Designing a minibinder for a Streptomyces NB-ARC domain-containing protein

Target, an NB-ARC domain-containing protein from Streptomyces: MEQVVAAVCGRAGARLPLGRFLGRRSGSATVAITTGMHGAGGFGKTTLAHMVCAHRRVRREFRGRVYVVTIGRNIRGRAAIAAKVAETTRFITGDTLESGDDPGRAGDHLGRLLARRPRTFLVIDDVWEPEQLEPFLRGAPEQCVRLVTTRKPAVLPPDARRVVVDRMSFAQAHAVLTRRLDPGLPASLAAALVKATGRWALLLRLVNQLIVVQTATGVPQAVAAQSILERLRALGPASADPDTPLDLDDPA

Starting binder: MEIEQIGSNDNRRRVRIRIRSRSDIERLLRVLEILKESGLDFTLLIRFFDDDDDDDRAEFIIEGDAEIIELIINLFLLFADDDDD

Co-folded model of the target and the binder:
């Protein structure tokens, strides 16, 4: 998450910086969250994108101009793609111009309108085909930062800055969770936390840091970990368990 | 949470849902993700607001078959912690 937040917000400050990020020079304002070679398809990318959208730094940087459009596998063909772009344009800007069945024209119109507005963060979620994505990337390279989620990295333009998300093994997740902790953390509690975080590296690091901070104030390590587990579950299953039961007895 | 129907055509419904609670946003996003992965067909647009600008924290536009939209609304009402009044 912090890597993605930094990538997205780093362009907001403008013209800076840093030799290791030359992406501003290429005019690319596209960041992509994608699955690695060994990652399970689709898990966690949309959740991470939503967490980025909800992140305080992102909301402040874009002044609440943070939008998600979900594409999906079934948006196929020029008319459907053009309609999705037009729907997105209406949602962001209120503009009702009819663009017909031409995704390129619809995308050019969206980009032109975005270029005249304060900076916008646009998430294009669950992309399956290059043709679904390309119209959303047109124009406004300074005024629109685009975050793309896809399980198919081949749909991404070559200059997209990629953040690869792979699900950690249990052993890797346990090591992240227990870093700098005493070995006395009960294994069942550690396993429950690994499960509650969905083995996400960013969330595991946050949980680890929260435990470290609490134990520095004198709270016993198991008490801190249990409290955090209870808070994760009390805030709702969105952050705790991607397999939250709709009472599906079937294995996923 | 405020729910407004903003369109209806041939058994399809389009609704706007405004959410005032950040914790409800996380729960509701999870519900939607589960429904999409279960194969339900609906479209989704979301705006996330800044804390300082509006009473709302997010706005969802959801469109699909009337039965699917009704299911989504019922699940939102079930999982929303609606004590932000």
């Amino acid at each position: 998450m912090e890597q993605v937040v930094a990538a997205v917000c780093g362009r907001a400050g403008a013209r800076l910086p840093l030799g290791r990020f030359l992406g501003r020079r290429s005019g690319s304002a596209t960041v992509a969250i994608t699955t690695g070679m060994h990652g399970a398809g689709g898990f966690g990318k949309t959740t991470l994108a939503h967490m980025v959208c909800a992140h305080r730094r992102v909301r402040r940087e874009f002044r609440g101009r943070v939008y998600v459009v979900t594409i999906g596998r079934n948006i196929r063909g020029r008319a459907a793609i053009a309609a999705k772009v037009a729907e997105t344009t209406r949602f962001i800007t209120g503009d009702t111009l009819e663009s017909g069945d031409d995704p390129g024209r619809a995308g050019d119109h969206l980009g032109r309108l975005l270029a005249r507005r304060p900076r916008t963060f646009l998430v294009i979620d669950d992309v399956w085909e290059p043709e679904q994505l390309e119209p959303f990337l047109r124009g406004a390279p300074e005024q629109c930062v685009r975050l793309v989620t896809t399980r198919k990295p081949a749909v991404l333009p070559p200059d997209a800055r990629r953040v690869v998300v792979d699900r950690m093994s249990f052993a890797q997740a346990h090591a992240v969770l227990t870093r700098r902790l005493d070995p006395g953390l009960p294994a069942s509690l550690a396993a429950a936390l690994v499960k509650a975080t969905g083995r996400w590296a960013l969330l595991l690091r946050l949980v680890n840091q929260l435990i470290v901070v609490q134990t520095a104030t004198g709270v016993p390590q198991a008490v801190a970990a249990q409290s955090i587990l209870e808070r994760l579950r009390a805030l709702g299953p969105a952050s705790a368990d991607p397999d939250t039961p709709l009472d599906l007895d079937d294995p996923a | 949470m405020e729910i407004e129907q903003i369109g209806s055509n041939d058994n399809r419904r389009r609704v706007r849902i405004r959410i005032r609670s950040r914790s409800d946003i996380e729960r509701l996003l999870r519900v939607l993700e589960i429904l999409k992965e279960s194969g339900l067909d609906f479209t989704l647009l979301i705006r996330f607001f800044d804390d300082d600008d509006d009473d709302d924290r997010a706005e969802f536009i959801i469109e699909g078959d009337a039965e699917i939209i009704e299911l989504i609304i019922n699940l939102f009402l079930l999982f929303a912690d609606d004590d932000d009044d």

Every structure and every verdict on binding here is a computed prediction, not a measurement.

Candidate 1. With Glu33→Pro in place, predicted binding stays about level. In the binder's first helix, Glu33 hydrogen-bonds to the target's Thr47. Proline cannot, but the binder shifts and the ring rests against target Phe43 and Thr47, which may compensate. We keep the starting design.

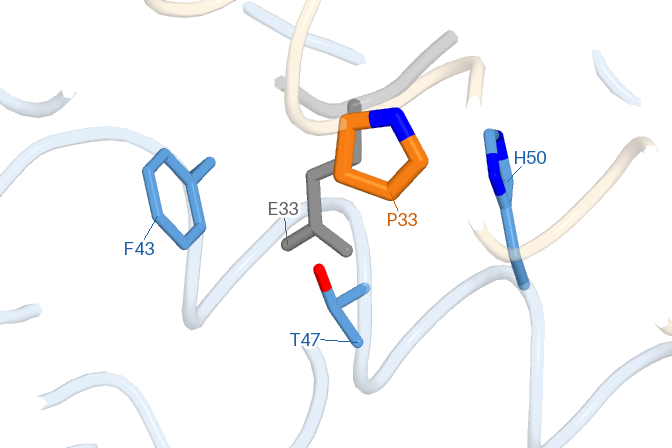
Glu33→Pro near target Phe43, Thr47 and His50, with the old binder overlaid on the new pose, the old side chain gray, the new one orange and target residues blue. Each close-up shows one of several predicted models, with close polar atoms joined by dashes; the description keeps to bonds found in a majority of the models.

Candidate 2. Versus the best design so far, the Asp52→Glu variant is predicted to be about an equally good binder. This loop aspartate has no lasting contact, while the longer glutamate forms a salt bridge with target Arg60. A bridge on a flexible loop may be worth little, and Asp52 stays.

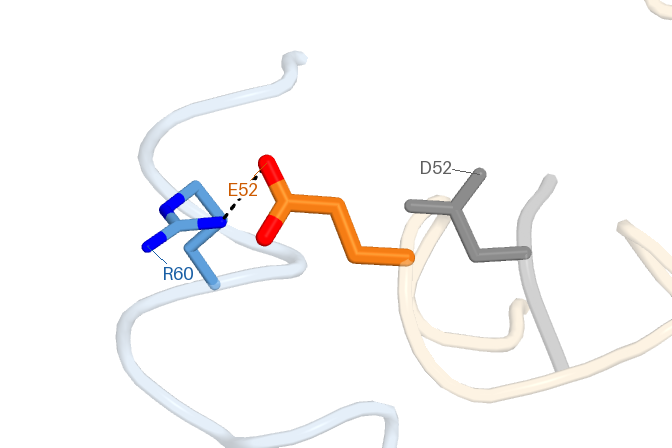
Asp52→Glu beside target Arg60.

Candidate 3. As far as predicted binding goes, Arg47→Ile is severely detrimental. Arg47, on the binder's third strand, hydrogen-bonds to the target's Tyr67 and Gly64 backbone, and lies against Tyr67 and Phe91. The variant cannot be placed reliably on the target, plausibly because isoleucine's side chain can make neither bond. We drop it.

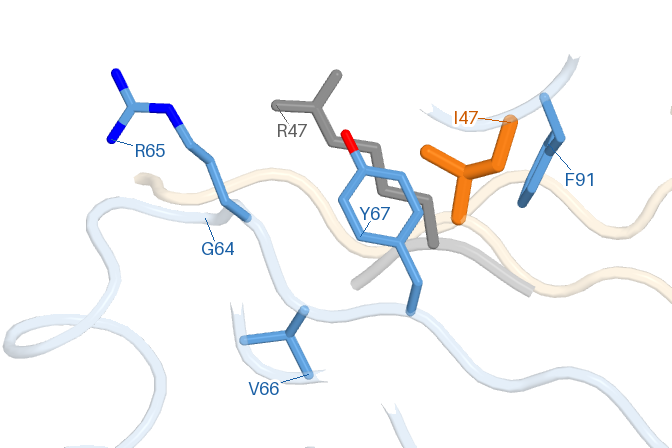
Arg47→Ile overlaid on the earlier pose, with target Gly64, Arg65, Val66, Tyr67 and Phe91.

Candidate 4. Predicted binding by the Leu45→Asn variant trails that of the best design so far. On the same strand, Leu45 nestles against target Val69, Glu87 and Phe91. With asparagine, no dependable binding arrangement emerges, suggesting that a small polar amide is a poor match for this largely greasy patch. Leucine stays.

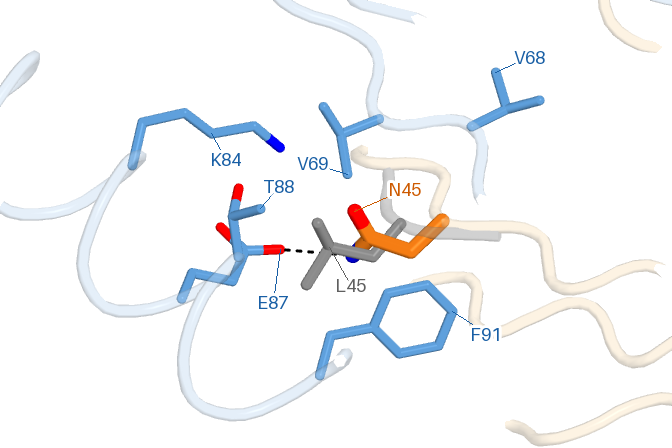
Leu45→Asn with target Val68, Val69, Lys84, Glu87, Thr88 and Phe91.

Candidate 5. With Arg47→Gln in place, predicted binding rises. Glutamine keeps arginine's hydrogen bonds to target Gly64 and Tyr67 and its packing with Tyr67 and Phe91, so the contacts do not explain the gain. Alongside the isoleucine result, this suggests that the position needs hydrogen bonding but no positive charge. We carry Gln47 forward.

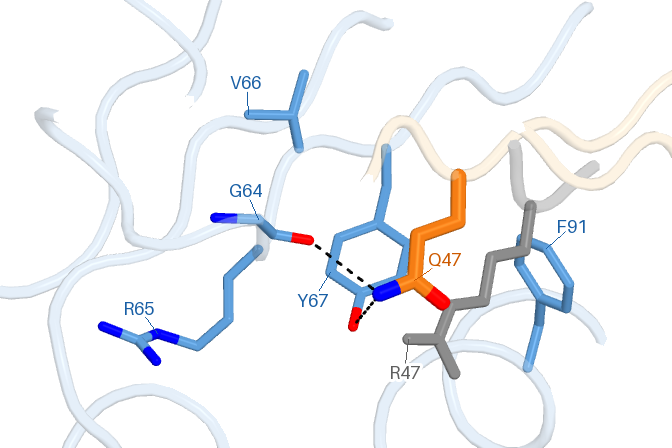
Arg47→Gln with target Gly64, Arg65, Val66, Tyr67 and Phe91.

Candidate 6. Versus the best design so far, the variant with Leu40→Tyr, Leu45→Phe and Asp82→Ile is predicted to be the stronger binder. Phenylalanine keeps leucine's partners and also reaches target Thr88, perhaps filling the patch better. In the binder's second helix, position 82 trades a salt bridge with target Arg231 for a glancing contact with Leu210. Loop position 40 has no regular partner either way. We cannot divide the credit, and all three go forward.

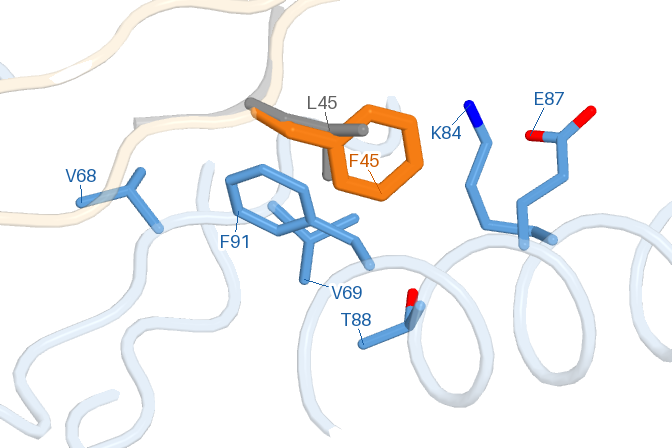
Leu45→Phe with target Val68, Val69, Lys84, Glu87, Thr88 and Phe91.

Candidate 7. For predicted binding, the combination of Glu33→Arg, Tyr40→Phe and Ile82→Ala is detrimental. The binder shifts, and position 33, its charge reversed, now meets target Phe43 instead of Thr46. The small alanine loses the light touch on target Leu210, while position 40 remains unengaged. Any of these could contribute, and we keep none.

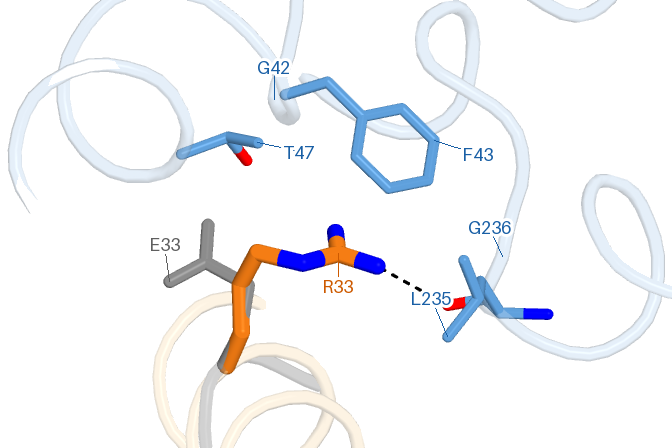
Glu33→Arg with target Gly42, Phe43, Thr47, Leu235 and Gly236, the old binder overlaid on the new pose.

Candidate 8. Predicted binding by the Leu75→Val variant falls short of the best design so far. Neither residue makes lasting contact with the target, so the interface offers no explanation. Valine is less suited to helices and might unsettle the binder's second helix. We retain leucine.

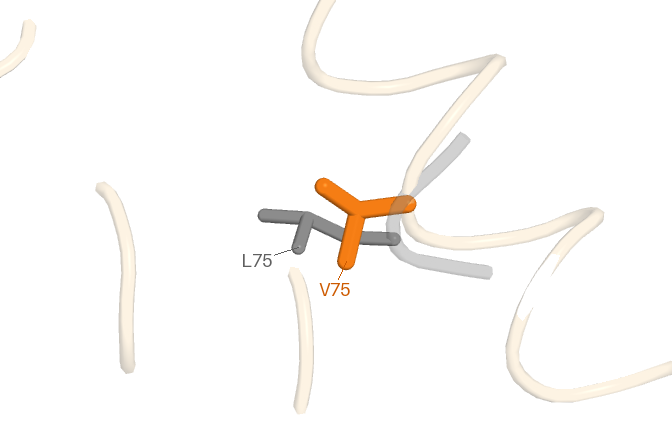
Leu75→Val, the old binder overlaid on the new pose, with no target residue close enough to draw.

Candidate 9. With Ile46→Lys and Phe76→Leu in place, predicted binding falls sharply. Ile46, on the third strand, pairs its backbone with target Val68 and sets its side chain against Val68 and His50. Phe76, in the second helix, has no regular target partner. The variant finds no convincing position on the target. Burying lysine's charge is a plausible cause, though the edit at 76 could also disturb the fold. We discard both.

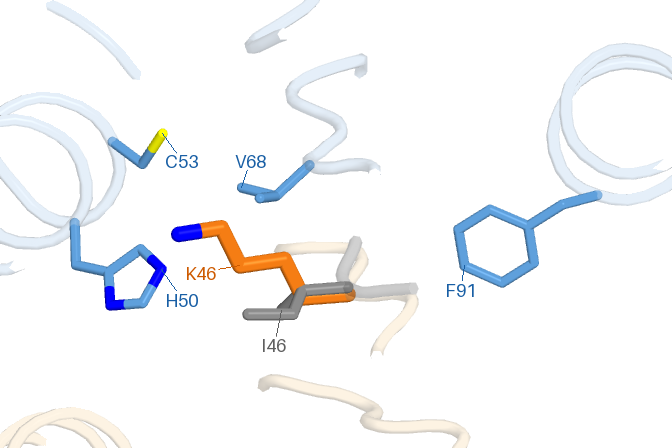
Ile46→Lys overlaid on the earlier pose, with target His50, Cys53, Val68 and Phe91.

Candidate 10. Versus the best design so far, the Arg30→Leu variant is predicted to bind more strongly. Arg30, in the first helix, makes no sustained contact, whereas leucine settles against Leu206 on a target helix. Offering that hydrophobic surface a hydrophobic partner probably explains the gain. Leu30 goes forward.

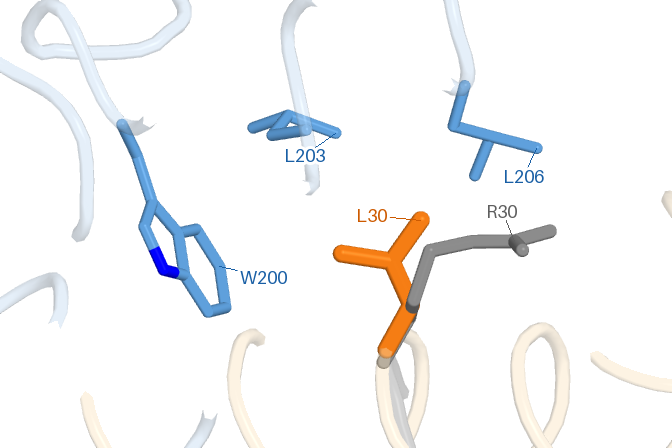
Arg30→Leu with target Trp200, Leu203 and Leu206.

Candidate 11. As far as predicted binding goes, Asp41→Asn is roughly neutral. The loop aspartate only grazes target Asn74, while asparagine hydrogen-bonds to it. Meanwhile, the binder's Ile46 loses contact with target His50, so the two changes may cancel. Asp41 stays.

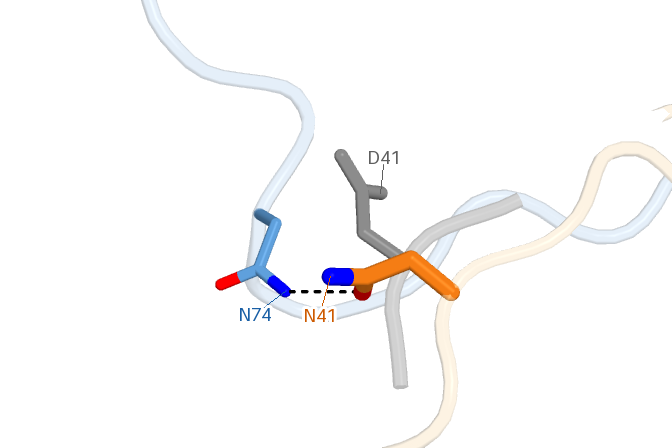
Asp41→Asn beside target Asn74.

Candidate 12. Predicted binding by the variant with Leu29→Ser and Ile34→Leu surpasses that of the best design so far. Both edits are in the first helix. Serine keeps leucine's contact with target His50, adds a hydrogen bond to it and touches Thr47. Leu34 reaches target Trp200, which isoleucine did not engage. The binder's Arg22 and Glu26 also meet target Met51, and its Ile25 meets Ala54, although Gln47 loses target Phe91. An unfavorable approach between binder Arg14 and target Arg90 disappears too. The helix seems to seat more closely, but neither edit is tested alone. We keep both.

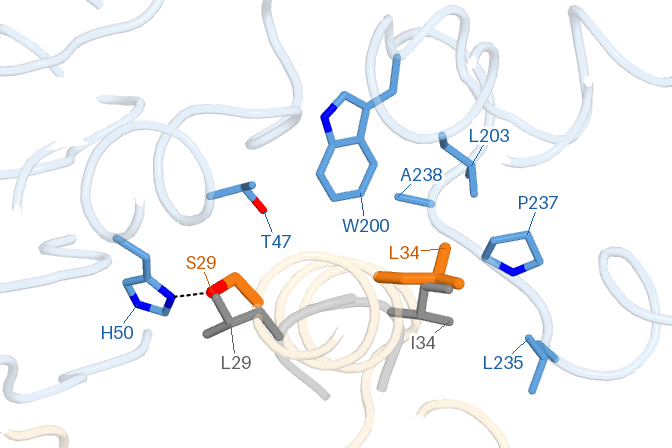
Ile34→Leu and Leu29→Ser with target Thr47, His50, Trp200, Leu203, Leu235, Pro237 and Ala238.

Candidate 13. With Glu37→Ile and Ile82→Val in place, predicted binding stays about level. Glu37, in the first helix, forms a salt bridge with target Arg151 and hydrogen-bonds to the Gly42 backbone, but sits near the like-charged Asp126. Isoleucine gives up attraction and repulsion alike, which may balance, and keeps only the contact with target Phe43. Position 82 by now touches target Leu206, Gln209 and Leu210, and the shorter valine loses Leu206. Neither edit is adopted.

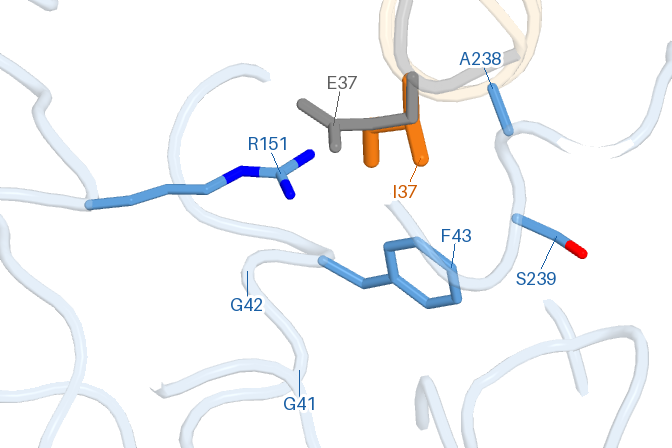
Glu37→Ile with target Gly41, Gly42, Phe43, Arg151, Ala238 and Ser239.

Candidate 14. Versus the best design so far, the variant with Asp50→Asn, Asp54→Gly and Leu75→Ala is expected to bind about equally well. Loop residue Asp50 lies against target Arg59, Arg60 and Arg63, and asparagine keeps only Arg63. Glycine loses Asp54's faint contacts with target Arg56 and Arg60. Leu75 now touches target Leu235, as does alanine. Elsewhere, contacts reshuffle, with target Trp200 passing from binder Leu30 to Glu37. These loop charges seem dispensable, but we adopt none of the edits.

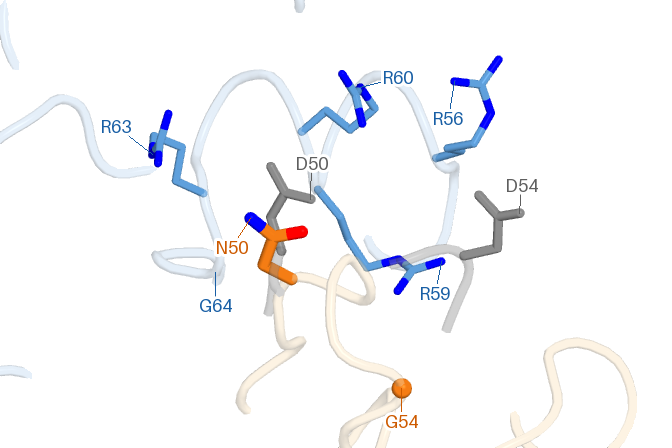
Asp50→Asn and Asp54→Gly with target Arg56, Arg59, Arg60, Arg63 and Gly64.

Candidate 15. For predicted binding, Glu33→Ile is detrimental. Glu33 now hydrogen-bonds to the target backbone at Gly44, Lys45, Thr46 and Thr47, and to Thr47's side chain. Such a run of backbone amides suits a carboxylate. Isoleucine touches target Phe43, Thr46 and Trp200 but makes none of those bonds, and binder residues 22, 25 and 29 each lose a contact. Proline was probably tolerated earlier because this network had not yet formed. Glu33 stays.

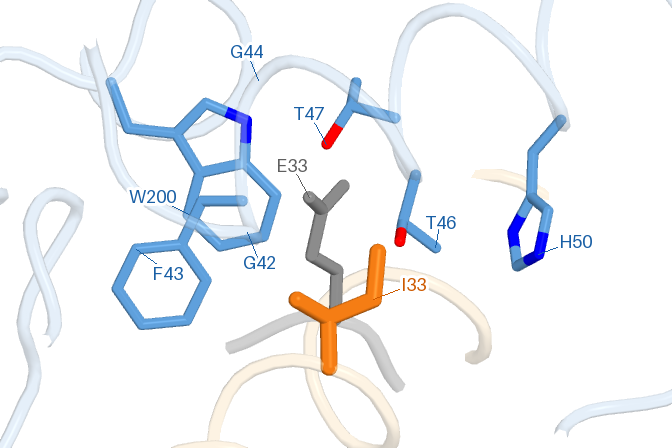
Glu33→Ile with target Gly42, Phe43, Gly44, Thr46, Thr47, His50 and Trp200.

The best design overall is candidate 12, which is predicted to bind far better than the start, through a confidently modelled interface. It carries Leu29→Ser, Arg30→Leu, Ile34→Leu, Leu40→Tyr, Leu45→Phe, Arg47→Gln and Asp82→Ile.

Final binder: MEIEQIGSNDNRRRVRIRIRSRSDIERLSLVLELLKESGYDFTLFIQFFDDDDDDDRAEFIIEGDAEIIELIINLFLLFADIDDD

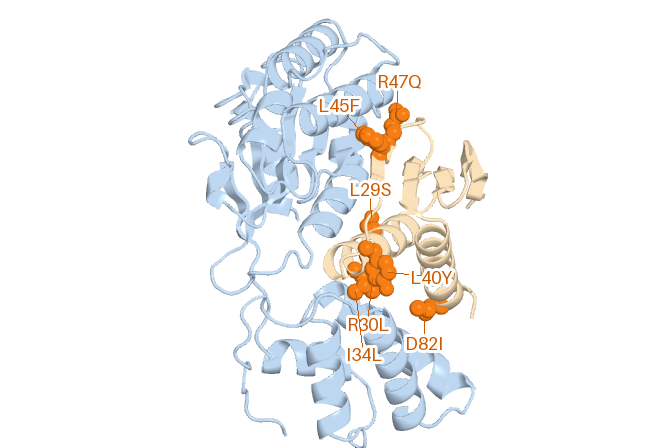
The final complex, with the target pale blue, the binder pale orange and side chains that differ from the start as orange spheres.

So what does this target want? The predictions favor a binder strand, residues 44 to 48, whose backbone pairs with target Val66, Val68 and Thr70. It needs hydrophobic side chains at 45, 46 and 48, and a neutral hydrogen-bonding glutamine at 47.

On the binder's first helix, they favor glutamate at 33 for the target's backbone amides, leucines at 30 and 34 for the hydrophobic surface around target Trp200 and Leu206, and serine at 29 for target His50, though 29 and 34 are only tested together. Hydrophobic residues at binder positions 75, 79 and 82 extend that contact along the second helix.

The predictions argue against a small polar residue at binder position 45, isoleucine at 47, a hydrophobic replacement for Glu33 once its network forms, valine at 75 and, less certainly, lysine at 46. Extra polar contacts from the binder's loops bring no clear predicted gain.